Interviewer: What stands out at this site on the DUF1311 domain-containing protein from the Burkholderia cepacia complex?

Designer: An aspartate in a target loop, which the starting 67-residue minibinder meets with several hydrogen bonds. All structures and binding outcomes here are computed, and none is a laboratory measurement.

Interviewer: The target sequence is: MLYFLSIGAVEAAEPNCVRAESSQEIFECSRGAREGAVRAVTLSYKNLLNRIQMQYVNDAALGVDFSKLAASSHKYWVIHTEKDCRIEAFDIEPGTQAYETTVNHCVARKSVERTTYLDSLVR

The starting binder is: MSADPAFREFFYDLALASLSFRRLAEEIGSPEEVRRILERMWRAAQEYRDEPGFEQKIFALFRAYRR

Computed backbone of the complex, before any changes:
């Protein structure tokens, strides 16, 4: 309980993602970019479910059907994205940092694209 | 050459781990010639640095090399 807090003075320096200085920093930045993009697309998906619920208040059964379709679509998008990003990284030996960086870039990019698509639905 | 040491390091990490480039390097056999080819590829790859999906363009360099 003595873990203190908001002052991250003991943490390693934050990676410089404006101007990475090493391939290690490129990897760290790729991981951060993926994490941020995945968080954003997850929020976008939840916001879509909220829009469906709000716009179908007068036909709740149809709203439930639409939400189930959206959930199924998003579940398969996650699985499909994982596979496609392995396709994009196919030339690189798995288990290398370069492989993980390539996958992270792919997931981040596809998550941004998916966010744009989901945000366009049920306006 | 010195324009972006981090991206150059990443490019060489990609080449070292690349199945396509490893096969090319095995076919050539000469370490000096492999080094010259990789440097030529690096000069092309510098232009991809800020493009989304730049890895695919780098992999295309590794696959499409003509002797």
């Amino acid at each position: 309980m003595l873990y203190f807090l908001s002052i991250g003075a003991v943490e390693a320096a934050e990676p410089n993602c404006v101007r990475a200085e090493s391939s290690q920093e490129i990897f760290e930045c790729s991981r951060g970019a993926r994490e941020g993009a995945v968080r954003a697309v997850t929020l976008s998906y939840k916001n879509l479910l909220n829009r469906i619920q709000m716009q179908y208040v007068n036909d709740a059964a149809l709203g439930v059907d639409f939400s189930k379709l959206a959930a199924s679509s998003h579940k398969y998008w996650v699985i499909h994205t994982e596979k496609d990003c392995r396709i994009e990284a196919f030339d690189i030996e798995p288990g290398t940092q370069a492989y993980e960086t390539t996958v992270n870039h792919c997931v981040a990019r596809k998550s941004v694209e998916r966010t744009t698509y989901l945000d366009s639905l049920v306006r | 050459m010195s324009a972006d040491p981090a991206f150059r390091e990443f490019f060489y990490d990609l080449a070292l781990a690349s199945l396509s480039f490893r096969r090319l390097a095995e076919e050539i056999g000469s370490p000096e010639e492999v080094r010259r080819i990789l440097e030529r590829m690096w000069r092309a790859a510098q232009e991809y640095r800020d493009e989304p999906g730049f890895e695919q363009k780098i992999f295309a360099l590794f696959r499409a090399y003509r002797r």

The first trial pairs S2I with Q56L. What do those residues touch?

Designer: Binder S2, in the opening loop, has no steady contact, while Q56, in helix 4, hydrogen-bonds to the backbone of target E88. The pair ranks higher and becomes the parent, the design that later swaps build on. I2 now rests on target I26, and L56 lies against E88. Added nonpolar contact probably helps, though neither swap can be credited separately.

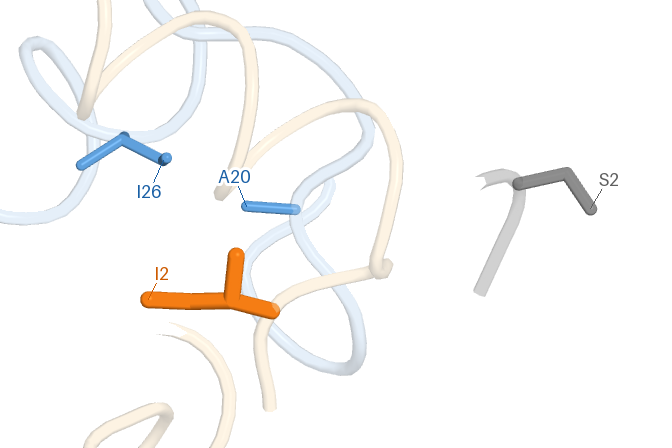
S2I near target A20 and I26, with the old side chain gray, the new one orange and target residues blue. In every panel, a dashed line is a polar contact in that particular model; some don't hold up in repeat predictions, and the text doesn't count them.

Interviewer: What about S18T?

Designer: S18, in the loop after helix 1, hydrogen-bonds to that target aspartate, D91. Predicted binding is greatly reduced, and the variant finds no reliable pose. Threonine keeps the hydroxyl, so its extra methyl may crowd the turn or strain the backbone.

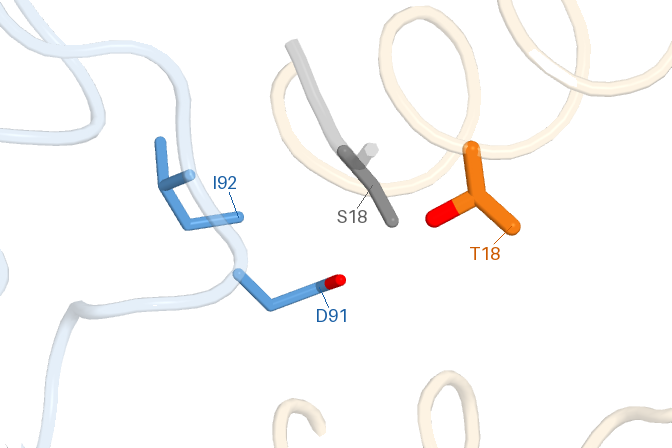
S18T overlaid on the parent's pose, beside target D91 and I92.

Interviewer: And E55N, in helix 4?

Designer: E55 lies against target T102 and H105 and hydrogen-bonds to the histidine. This variant ranks far lower, with no trustworthy placement on the target. Asparagine is shorter and uncharged, so it may fail to reach H105, and it also suits helices less well.

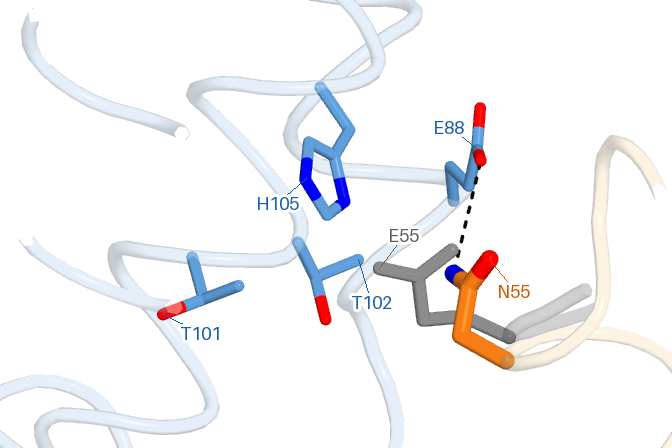
E55N with target E88, T101, T102 and H105.

Interviewer: What does A3T do?

Designer: A3, in the opening loop, touches target R19 and E21 and forms a backbone hydrogen bond with A20. Predicted binding is essentially unchanged, so the parent stays. T3 adds a hydrogen bond to A20's backbone but leaves E21, while binder A6 picks up I26. The gains and the loss may cancel.

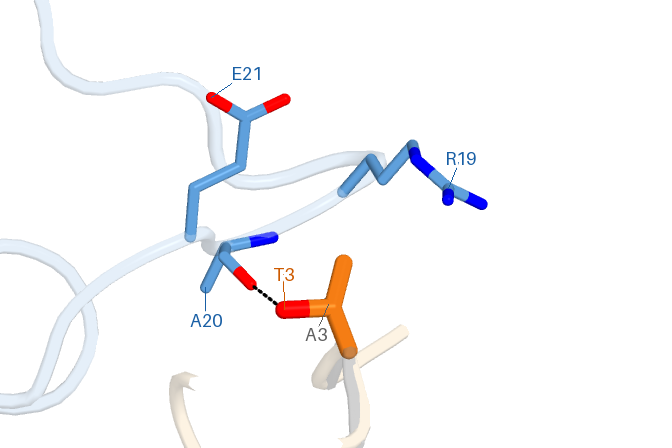
A3T beside target R19, A20 and E21.

Interviewer: Next come F10L and L14Y together.

Designer: Both are in helix 1. F10 covers target I26, A98 and T101, and L14 sits on I92 and A98. The double swap ranks far lower. L10 reaches only S23 and I26, and Y14 only A98. The binder shifts, gaining a few contacts elsewhere while its first three residues lose theirs with A20, I26 and R19. Reshaping this largely nonpolar face seems to unseat it, but either swap could be responsible.

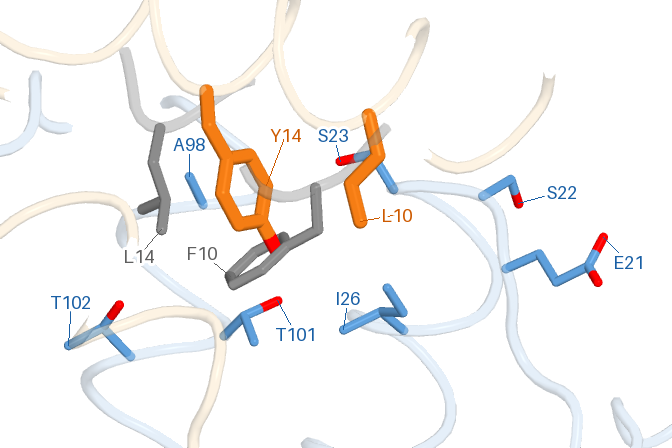
F10L and L14Y with target E21, S22, S23, I26, A98, T101 and T102.

Interviewer: And L14Y alone?

Designer: That changes only the leucine on target I92 and A98. Predicted binding is again sharply reduced, this time without a dependable pose. So L14Y is enough to do the damage, probably because a long ring with a polar tip fits poorly where leucine nestles.

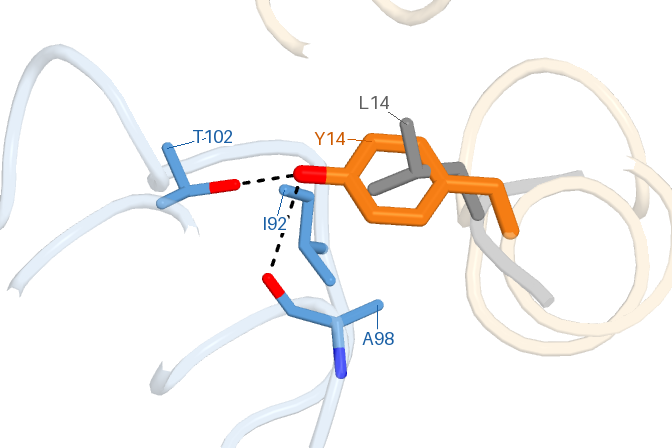
L14Y with target I92, A98 and T102.

Interviewer: How about A6L with A17V?

Designer: These lie toward opposite ends of helix 1. A6 touches target E21 and S22, while A17 touches T96 and shares a backbone hydrogen bond with E93. Together the swaps rank far lower, and no convincing complex emerges. Both add bulk where the helix runs close to the target, so crowding is plausible at either spot.

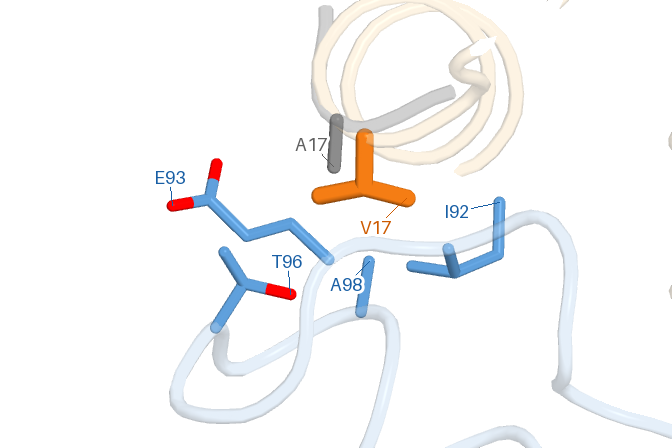
A17V overlaid on the parent's pose, with target I92, E93, T96 and A98.

Interviewer: What happens when F10L is paired with F59H?

Designer: F10 spans target I26, A98 and T101, and F59, in helix 4, rests on I92 and T102. Predicted binding is heavily reduced. L10 keeps only I26 and H59 only I92, although binder A6 and E9 gain contacts. Leucine may be too small to span the patch, or histidine too polar beside I92. This trial cannot separate the two.

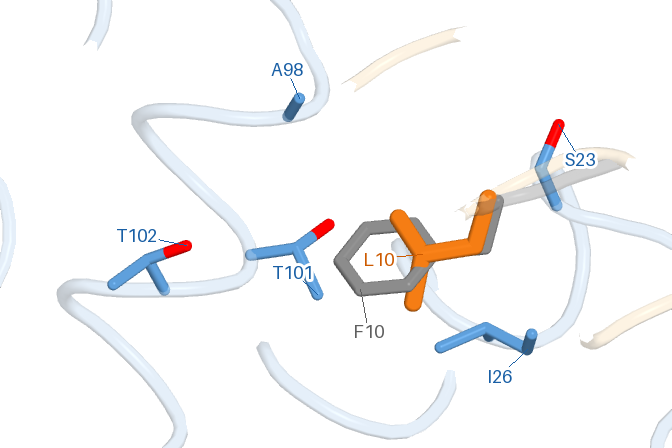
F10L with target S23, I26, A98, T101 and T102.

Interviewer: What about F7E?

Designer: F7, in helix 1, only grazes target I26. The variant ranks far lower and has no credible pose. So light a contact doesn't explain that. The ring may support the binder's own fold, or a charge may be unwelcome beside the nonpolar patch.

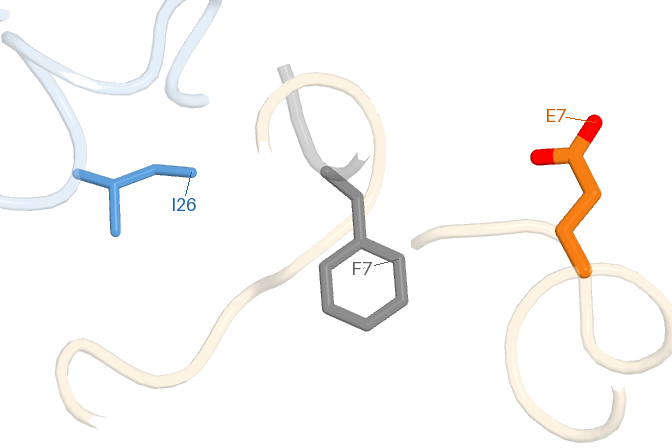
F7E overlaid on the parent's pose, near target I26.

Interviewer: Then L19G with E51K?

Designer: L19, in helix 2, leans on target D91 and bonds with it backbone to backbone. E51, in a loop, has no lasting target contact. The pair ranks about level with the parent and isn't kept. G19 retains the backbone bond and adds another from its backbone to D91, binder R23 forms a salt bridge with D91, and K51 stays clear of the target. Position 19 seems to contribute mainly through its backbone, though the swaps could offset each other.

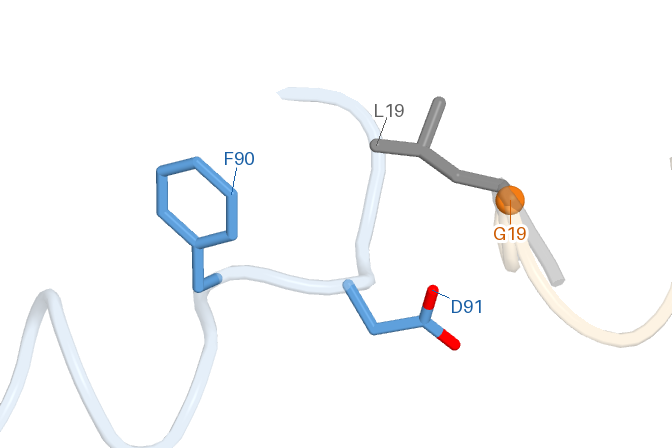
L19G beside target F90 and D91.

Interviewer: How does F59L fare?

Designer: It replaces the ring lying on target I92 and T102. Predicted binding is improved, and this becomes the parent. L59 touches D91 and I92. Binder R63 gains a salt bridge with D91, L19's backbone gains a hydrogen bond to it, and R22 settles against E93, while E55 loses its packing against H105. A smaller side chain that is still nonpolar may let the binder close around the aspartate loop. Leucine gives up T102 just as histidine does, so that loss alone is unlikely to explain the F59H trial.

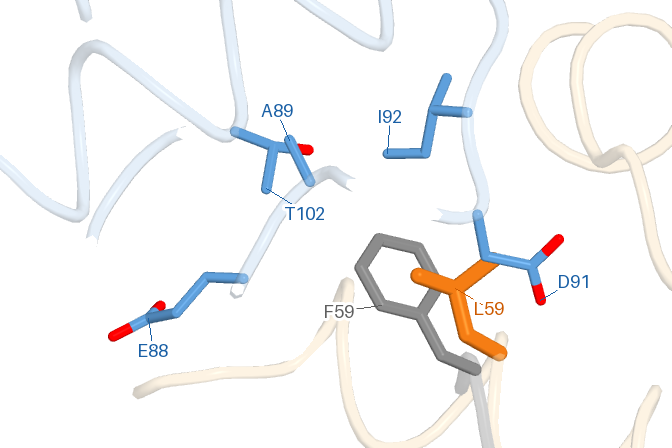
F59L with target E88, A89, D91, I92 and T102.

Interviewer: And M1Y with R22N?

Designer: Binder M1 touches target V18 and makes a backbone hydrogen bond with A20. R22, in helix 2, lies along target E93 and forms a salt bridge with it. This combination ranks far lower, leaving the pose uncertain. Asparagine lacks the reach and charge for that bridge, which is a likely cause, but the tyrosine may contribute too.

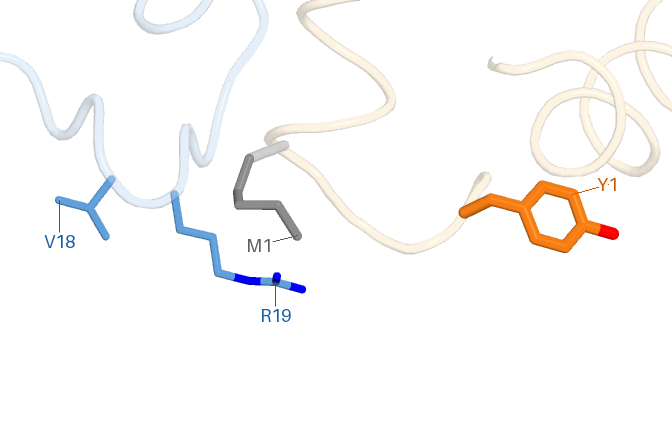
M1Y overlaid on the parent's pose, beside target V18 and R19.

Interviewer: What about P5K?

Designer: P5, early in helix 1, makes no consistent target contact. The swap ranks higher and is carried forward. K5 just brushes target E21, and binder A6 gains I26, while E9 loses its packing against S23. These small changes don't clearly explain the gain. A positive charge near E21 may help, as may a less constrained start to the helix.

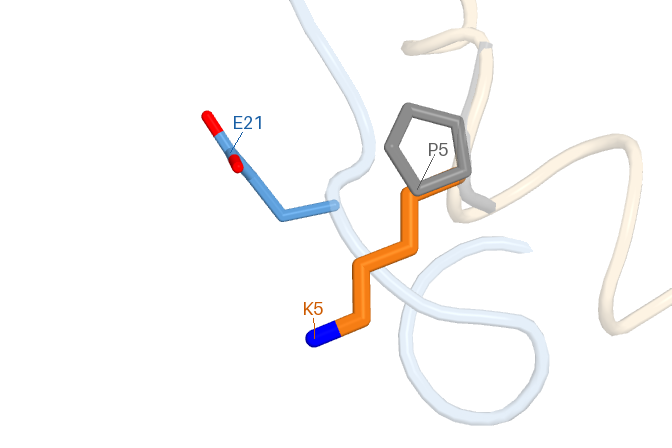
P5K near target E21.

Interviewer: What does A17G do?

Designer: It removes the methyl that rests on target T96, next to the backbone bond with E93. Predicted binding is greatly reduced. G17 keeps that bond but loses T96, and binder R22 no longer lies against E93, though M1 gains target R19. The methyl probably both fills a small space and steadies the end of the helix.

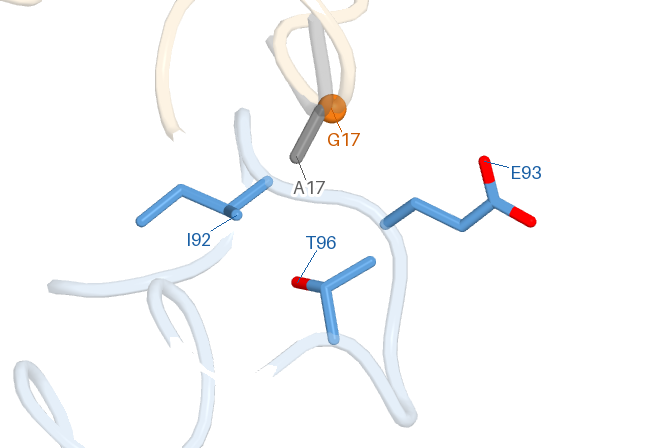
A17G with target I92, E93 and T96.

Interviewer: And A3T on the current parent?

Designer: A3 still touches target R19 and E21 and bonds to A20's backbone. Once more, predicted binding is about unchanged, and the swap is dropped. T3 keeps all those contacts and adds a hydrogen bond to A20's backbone, while binder K5 bonds to E21's backbone. Such bonds may do little more than replace bonds to water.

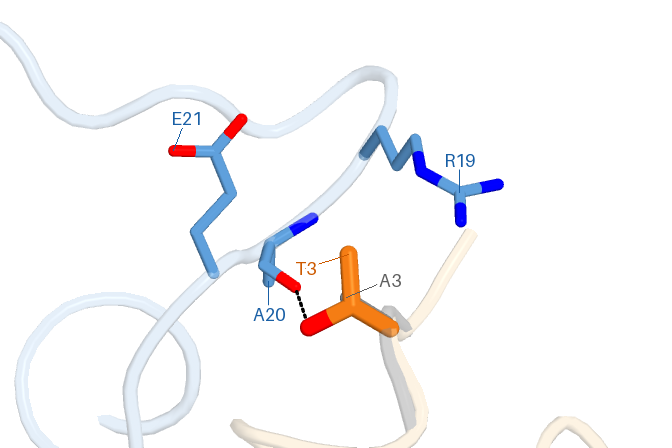
A3T with target R19, A20 and E21.

Interviewer: How about A17Y?

Designer: A large ring replaces the alanine that touches target T96 and bonds to E93's backbone. It ranks lower, so the parent stands. Y17 keeps both contacts and also leans on E93, and binder S18 regains a hydrogen bond to D91. However, D13 loses its bond to target S23, L14 loses A98, and R22 loses its packing on E93. The ring seems to fit at its neighbors' expense. Alongside the glycine and valine trials, this suggests alanine is about the size that suits the spot.

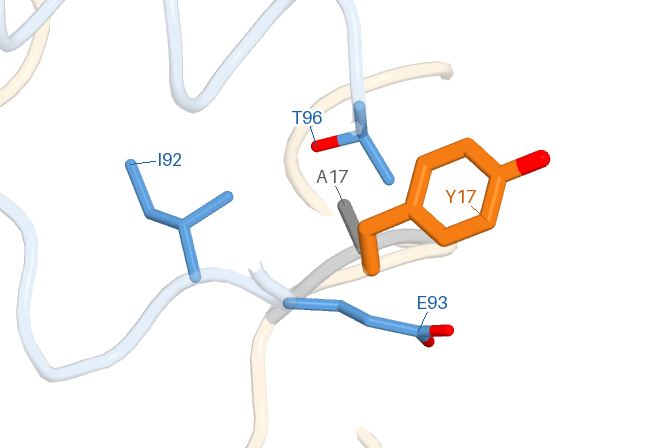
A17Y with target I92, E93 and T96.

Interviewer: Which design comes out best overall?

Designer: The one carrying S2I, P5K, Q56L and F59L. It ranks far higher than the start, and its interface is predicted with confidence.

Its sequence is: MIADKAFREFFYDLALASLSFRRLAEEIGSPEEVRRILERMWRAAQEYRDEPGFELKILALFRAYRR

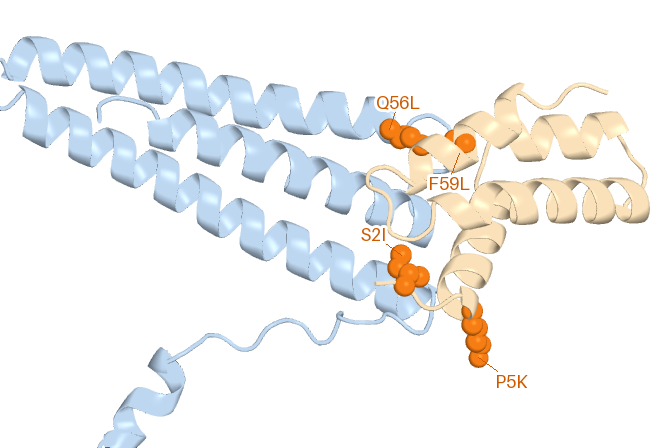
The whole final complex, with the target pale blue, the binder pale orange and side chains that differ from the start as orange spheres.

Interviewer: So what does this target want from a binder?

Designer: The predictions favor a closely fitted nonpolar face bordered by polar partners. Binder F10 covers target I26, A98 and T101, with L14 on I92 and A98. Position 59 does best with leucine, against D91 and I92, and position 17 with alanine, against T96. Nonpolar residues at 2 and 56 are favored as a pair, and lysine is preferred to proline at 5.

On the polar side, target D91 takes hydrogen bonds from binder S20 and the backbone at 19, plus a salt bridge from R63. Target E93 pairs with binder R22, H105 with E55, and S23 with E9 and D13.

The predictions argue against tyrosine at 14, glycine or tyrosine at 17, threonine at 18, asparagine at 55 and glutamate at 7. Leucine at 6 or 10, valine at 17, histidine at 59, tyrosine at 1 and asparagine at 22 are suspect, but they appear only in pairs. An extra hydrogen bond at position 3 brings no clear predicted gain, so preserving the fit around I26 and the D91 loop looks more useful than adding contacts at the edge.